# Reading a minibinder interface through its mutations

The target is a bacterial gamma-glutamylcyclotransferase AIG2-like domain-containing protein: MQRLFVYGSLGPGRPNEHLMQKIGGQWQAASLRGRLLEKGWGAGMGFPGLAIDADGEEIHGHVFVSDRLAEHWPALDEFEGSEYRRVATRVTLADGAQVDAYVYALRD

The starting design is an 84-residue minibinder: MARRITQVIIRLTYLVGPGEIATETRTVKLPRVSRSSVRLEGDGYKATILAFPGDDTADMTVLAPSLEEAERLADELLEEFRSQ

The site on the target combines helical residues, including His18, Leu19, Lys22, His72, Glu78 and Phe79, with loops carrying Pro15, Asn16, Trp41, Met45, Phe47 and Gly81 to Glu83. The binder faces it with five strands and several loops.

Every structure here is predicted, and every binding outcome is inferred from those models rather than measured. Each candidate mutates the current lead, the best binder so far, beginning with the starting design.

## The sheet and its flanking loops

Q: Binder Ile21, on strand 2, rests against target Pro15 and Phe47. Binder Arg39, on strand 3, touches target Gly81 and holds Glu78 through a salt bridge and a hydrogen bond to its backbone. Would I21P with R39M make the binder better?

A: Probably not; it is predicted to be worse. Proline makes no lasting target contact, and methionine keeps only nonpolar contact with target Glu78 and Gly81. Either a strand distorted by proline or the missing polar bonds could be responsible.

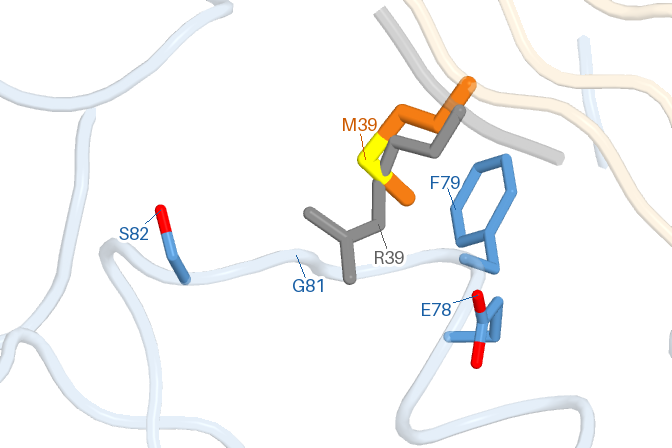
R39M beside target Glu78, Phe79, Gly81 and Ser82, with the old side chain gray, the new one orange and target residues blue. The close-ups each come from a single predicted structure, whose polar contacts are dashed; some don't hold up in repeat predictions, and the text doesn't count them.

Q: Binder Arg11, on strand 1, touches target His18 and hydrogen-bonds to the Pro15 backbone. Binder Asp59, on strand 5, meets target Leu19 and pairs with Lys22. Does R11Y with D59G hold the target more firmly?

A: No, less firmly, by prediction. Tyrosine keeps only the contact with target His18, while glycine has no side chain to offer. Each mutation removes a polar interaction, so either may contribute.

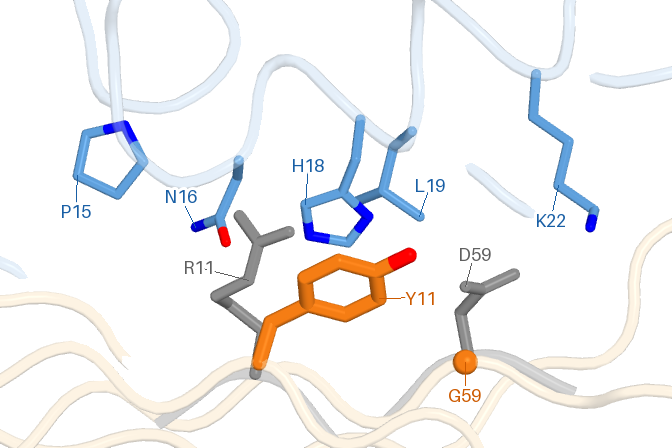
R11Y and D59G with target Pro15, Asn16, His18, Leu19 and Lys22.

Q: Binder Tyr45, on strand 4, shares a backbone hydrogen bond with target Trp41. Binder Phe52, in a loop, lies against target Leu19, Lys22, His72 and Ala75. Would skipping Y45G with F52L mean missing a better binder?

A: No; predicted binding declines sharply. The backbone bond disappears, leucine reaches only target Lys22 and His72, and binder Arg39 loses its salt bridge. Glycine may loosen the strand, but this pair cannot separate the causes.

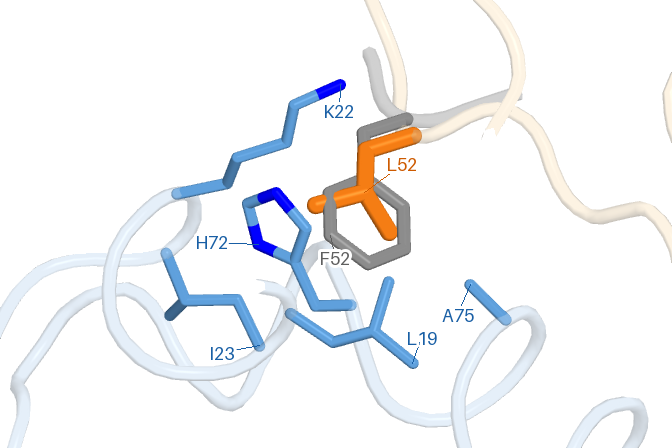
F52L among target Leu19, Lys22, Ile23, His72 and Ala75.

## Strands 4 and 5 and the loop between them

Q: Binder Thr61, on strand 5, touches target Asn16, Leu19 and Phe79. Relative to the current lead, is T61Y a tighter or a looser binder?

A: Tighter, in the model, and it becomes the current lead. Tyrosine keeps those neighbors, adds target His18 and hydrogen-bonds to the Leu19 backbone. Its ring probably fills space that threonine leaves open, with the hydroxyl anchoring the tip.

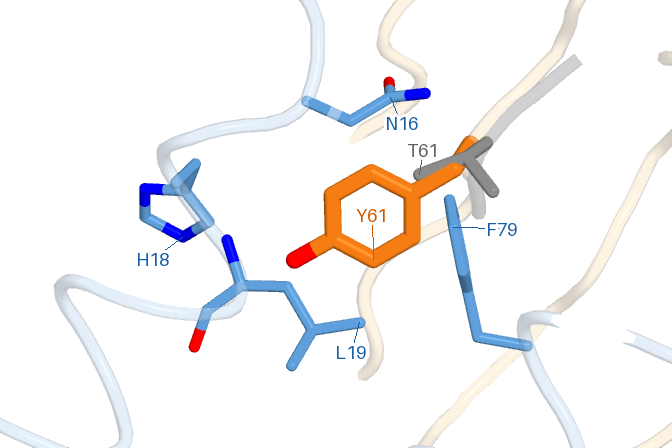
T61Y with target Asn16, His18, Leu19 and Phe79.

Q: Binder Phe52 now contacts target Lys22, Ile23 and His72. Binder Leu63, on strand 5, sits against target Trp41, Met45 and Phe47. Does F52L with L63M affect binding?

A: It seems to: predicted binding improves, and both mutations are carried forward. The new leucine meets target Leu19, Lys22 and His72, methionine keeps the same nonpolar partners, and binder Thr57 gains a backbone hydrogen bond to target Lys22. A better fit at either position is plausible.

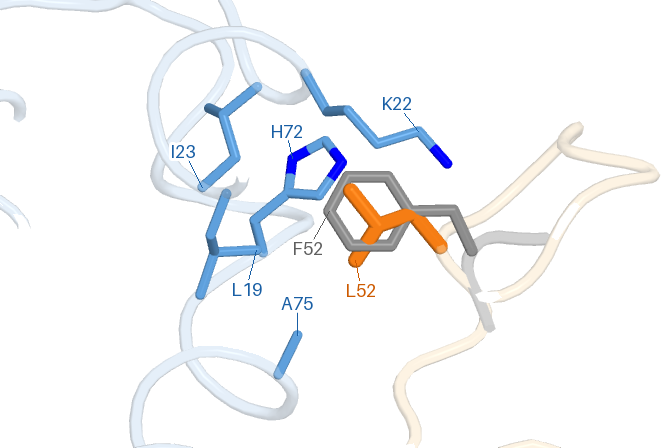
F52L beside target Leu19, Lys22, Ile23, His72 and Ala75.

Q: Binder Lys46, on strand 4, lies along target Trp41 and Phe79 and hydrogen-bonds to the latter's backbone. Would K46I make the binder better?

A: Probably not; predicted binding looks unchanged, so lysine stays. Isoleucine touches both aromatic residues without the hydrogen bond. Binder Arg39 loses its salt bridge but bonds to the target Phe79 backbone, so gains and losses may cancel.

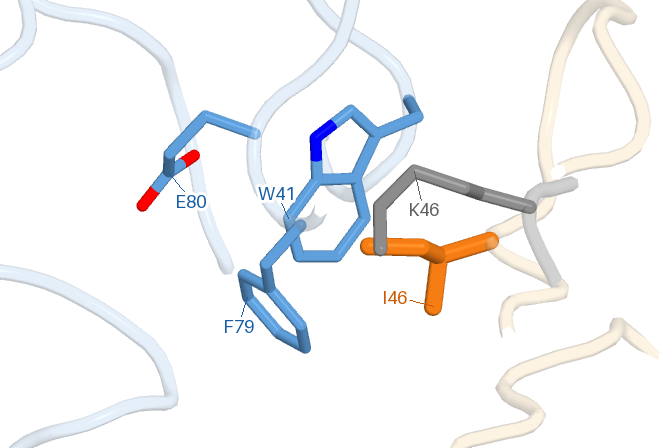
K46I with target Trp41, Phe79 and Glu80.

Q: Binder Thr57, in the loop before strand 5, hydrogen-bonds through its backbone to target Lys22. Does T57V leave the target bound more firmly?

A: Yes, more firmly, by prediction, and valine joins the current lead. The backbone bond persists and no new contact appears, so the contacts do not explain the gain. Replacing a hydroxyl with a methyl might influence the loop's own shape.

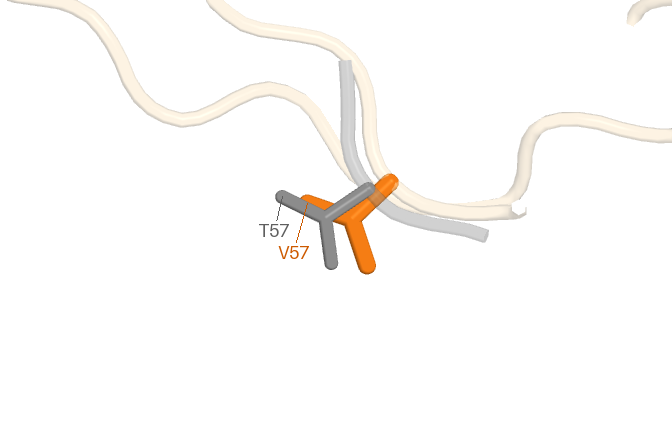
T57V, with no target residue close enough to be drawn.

Q: Binder Ile21 touches target Pro15 and Phe47, while binder Lys46 meets target Trp41 and Phe79. Would leaving out I21L with K46R cost us a better binder?

A: No; modelled binding declines. Arginine gains a salt bridge with target Glu83 and a bond to the Glu80 backbone but stops lying against Phe79, and leucine loses target Pro15. The added polar bonds apparently fail to make up for the altered packing.

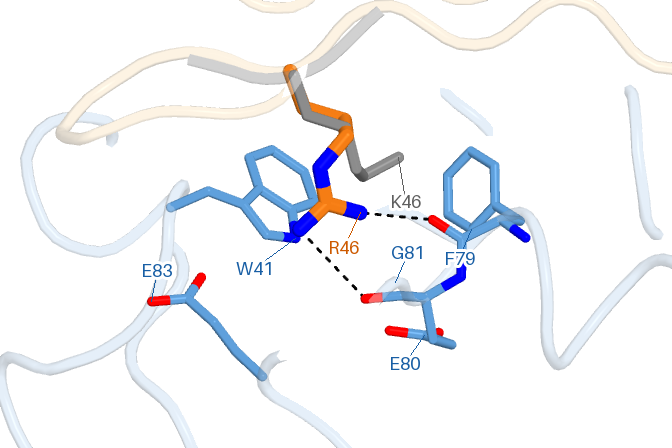
K46R with target Trp41, Phe79, Glu80, Gly81 and Glu83.

Q: Binder Leu52 nestles against target Leu19, Lys22 and His72. Is the reversion L52F tighter or looser than the current lead?

A: Looser, by prediction. Phenylalanine trades target Leu19 for Ile23, binder Leu50 loses target Phe79, and binder Val57 loses its backbone bond. The ring may crowd the loop. Since leucine is favored here, the earlier decline with Y45G and F52L probably reflects the glycine or the different surrounding sequence.

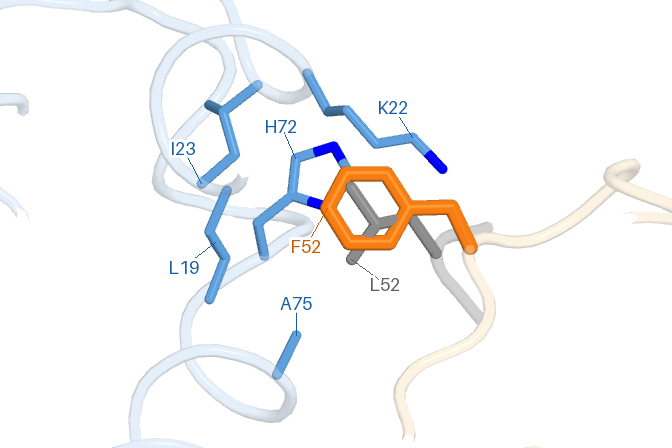
L52F among target Leu19, Lys22, Ile23, His72 and Ala75.

Q: Binder Met63 rests on target Trp41, Met45 and Phe47. Does M63E change how the binder binds?

A: It seems to: predicted binding weakens greatly. Glutamate hydrogen-bonds to target Asn16 and still touches Trp41, but loses Met45 and Phe47. Stripping water from a charge in this nonpolar patch likely costs more than the hydrogen bond returns.

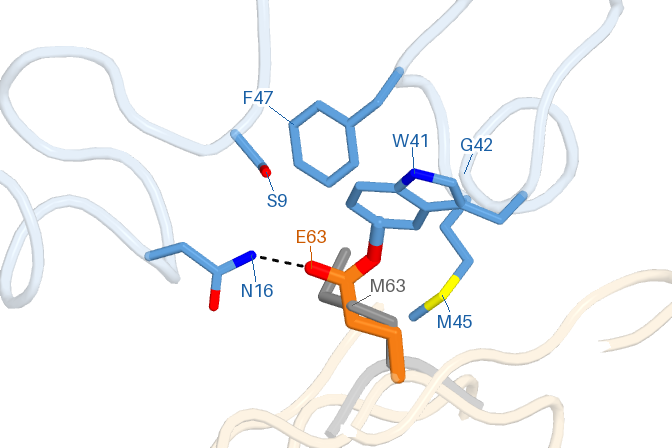
M63E with target Ser9, Asn16, Trp41, Gly42, Met45 and Phe47.

## Across the sheet, from target His18 to Ser82

Q: Binder Arg11 now touches and hydrogen-bonds to target His18, and binder Tyr61 contacts target Asn16, His18, Leu19 and Phe79. Would R11Y's neighbor in the panel of possibilities, R11Q, paired with Y61Q, make the binder better?

A: Probably not; the prediction is far worse. Both glutamines hydrogen-bond to target His18, but binder position 61 loses all contact with target Leu19. That fits the value of tyrosine seen with T61Y, although R11Q may share the blame.

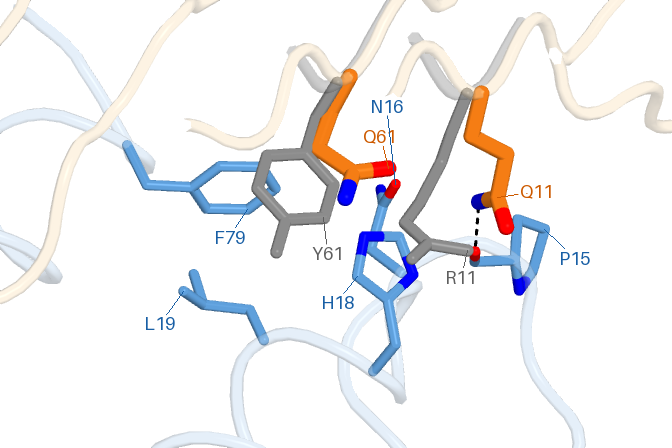
Y61Q and R11Q with target Pro15, Asn16, His18, Leu19 and Phe79.

Q: Binder Glu41, on strand 3, hydrogen-bonds to the side chain and backbone of target Ser82, close to the like-charged Glu83. Does E41M hold the target more firmly?

A: No, less firmly in the model. Methionine touches target Trp41 and Glu83 but gives up the Ser82 bonds, which appear to be worth more than relief from charge repulsion.

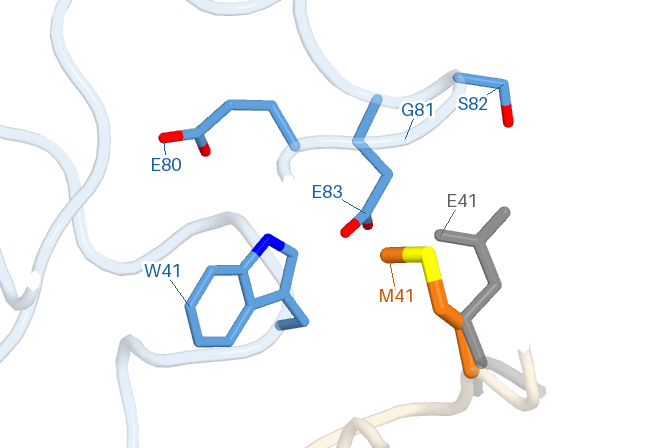
E41M with target Trp41, Glu80, Gly81, Ser82 and Glu83.

Q: Binder Glu41 bonds to target Ser82, and binder Leu52 touches target Leu19, Lys22 and His72. Would dropping the candidate E41Q with L52V mean missing a better binder?

A: No; computed binding declines. Glutamine bonds to target Glu83 instead of Ser82, and the shorter valine no longer reaches target Leu19. Either loss could matter.

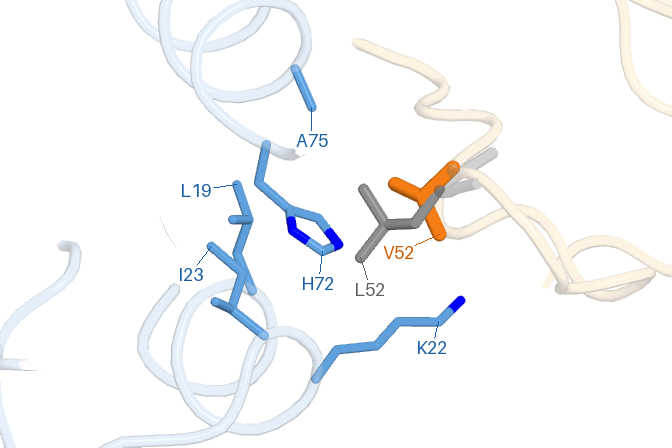
L52V among target Leu19, Lys22, Ile23, His72 and Ala75.

Q: E41Q alone swaps the binder carboxylate facing target Ser82 for an amide of similar size. Is this candidate tighter or looser?

A: Looser, by prediction, even without L52V. Glutamine again switches to target Glu83. Both replacements for glutamate abandon target Ser82, suggesting that a carboxylate best accepts that residue's hydrogen bonds.

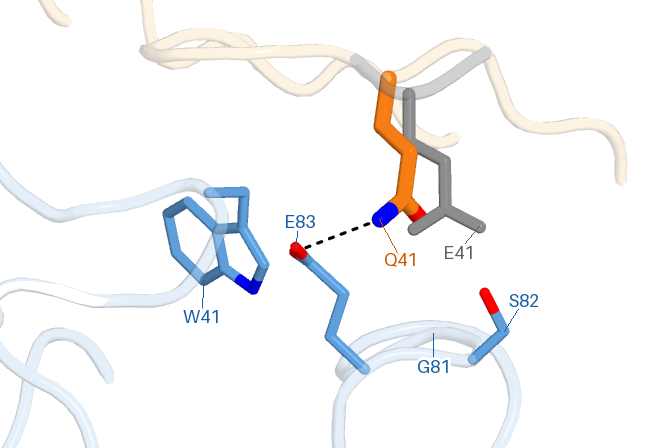
E41Q with target Trp41, Gly81, Ser82 and Glu83.

## Strand 1 and the target loops

Q: Binder Thr13, on strand 1, leans on target Pro15. Does T13I affect binding?

A: It seems to: modelled binding weakens. Isoleucine still touches target Pro15, but binder Ile21 loses that contact, binder Val57 its backbone bond, and binder Tyr61 its contact with target Asn16. The extra bulk may shift how the sheet sits.

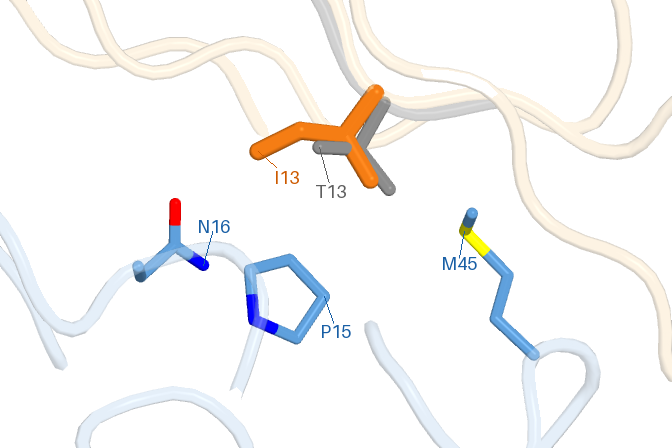
T13I with target Pro15, Asn16 and Met45.

Q: Binder Leu15, further along strand 1, touches target Met45. Would L15K make the binder better?

A: Probably not; the prediction is about the same, and leucine stays. Lysine keeps target Met45 and hydrogen-bonds to the Gly44 backbone. Its hydrocarbon stem may stand in for leucine while its charge stays near water.

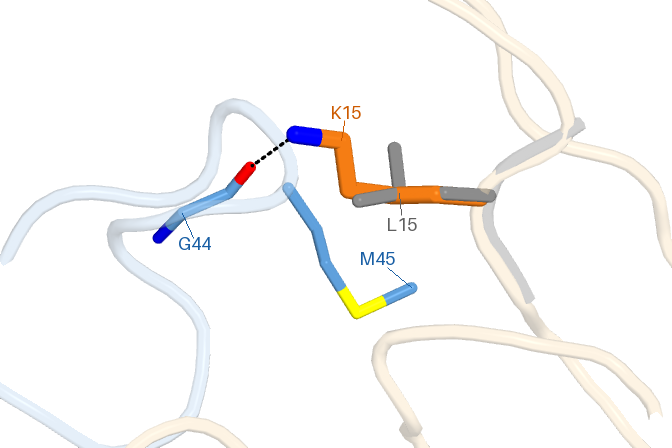
L15K beside target Gly44 and Met45.

## Along target His72 to Phe79

Q: Binder Pro53, in the loop after strand 4, rests against target His72. Would passing over P53A mean missing a better binder?

A: No; it is predicted to be far worse. The model cannot place this candidate reliably on the target, so its contacts are unknown. Proline may stiffen the loop into a shape suited to the site.

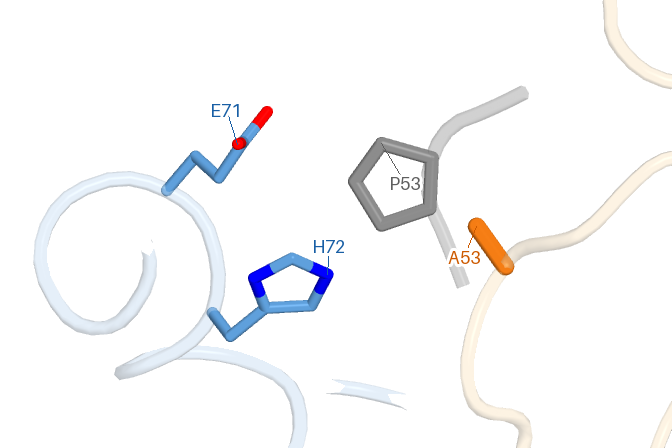
P53A laid onto the earlier design's pose, with target Glu71 and His72.

Q: Binder Lys46 contacts target Trp41 and Phe79 and bonds to the latter's backbone. Is K46Y tighter or looser than the current lead?

A: Looser, in the model. Tyrosine preserves those interactions, but binder Arg39 loses its salt bridge and its packing against target Glu78 and Gly81. K46I also loses that bridge without a net penalty, so broader displacement of the arginine by the ring is a likelier cause.

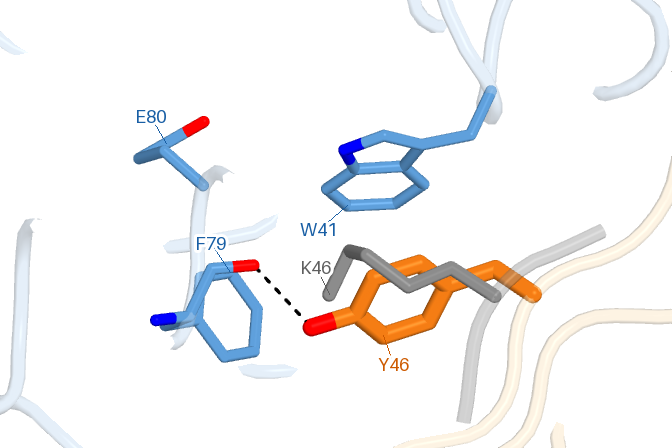
K46Y with target Trp41, Phe79 and Glu80.

## The whole interface

The best design carries F52L, T57V, T61Y and L63M, and is predicted to bind far better than the start, with a confidently modelled interface: MARRITQVIIRLTYLVGPGEIATETRTVKLPRVSRSSVRLEGDGYKATILALPGDDVADMYVMAPSLEEAERLADELLEEFRSQ

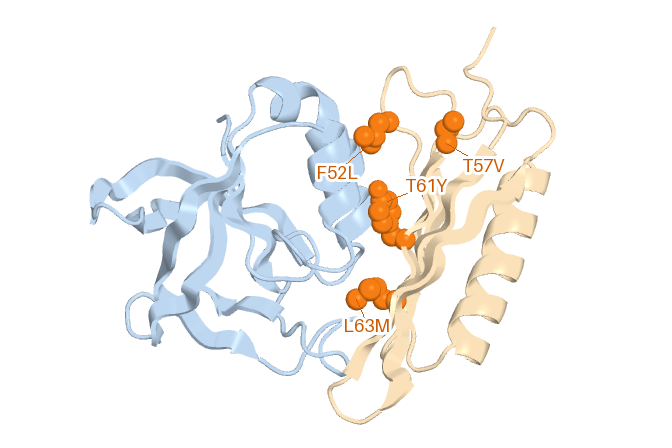
The final complex, with the target pale blue, the binder pale orange and side chains that differ from the start as orange spheres.

The predictions favor a well-fitted, largely nonpolar center. Binder position 61 suits tyrosine, which spans target Asn16, His18, Leu19 and Phe79. Binder position 63 suits a hydrophobic side chain against target Trp41, Met45 and Phe47, though methionine's advantage over leucine is never isolated. In the binder loop facing target Lys22 and His72, the models prefer Leu52, Pro53 and Val57.

Around that center, they favor binder Glu41 for bonding to target Ser82 and the small binder Thr13 against target Pro15. Binder Arg11, Ile21, Arg39, Tyr45 and Asp59 seem worth keeping, on the weaker evidence of paired mutations. Binder position 15 tolerates lysine, and position 46 isoleucine.

The predictions argue against a negative charge at binder position 63, aromatic bulk at 46 or 52, removing the proline at 53, and neutralizing 41 merely because a like charge lies nearby.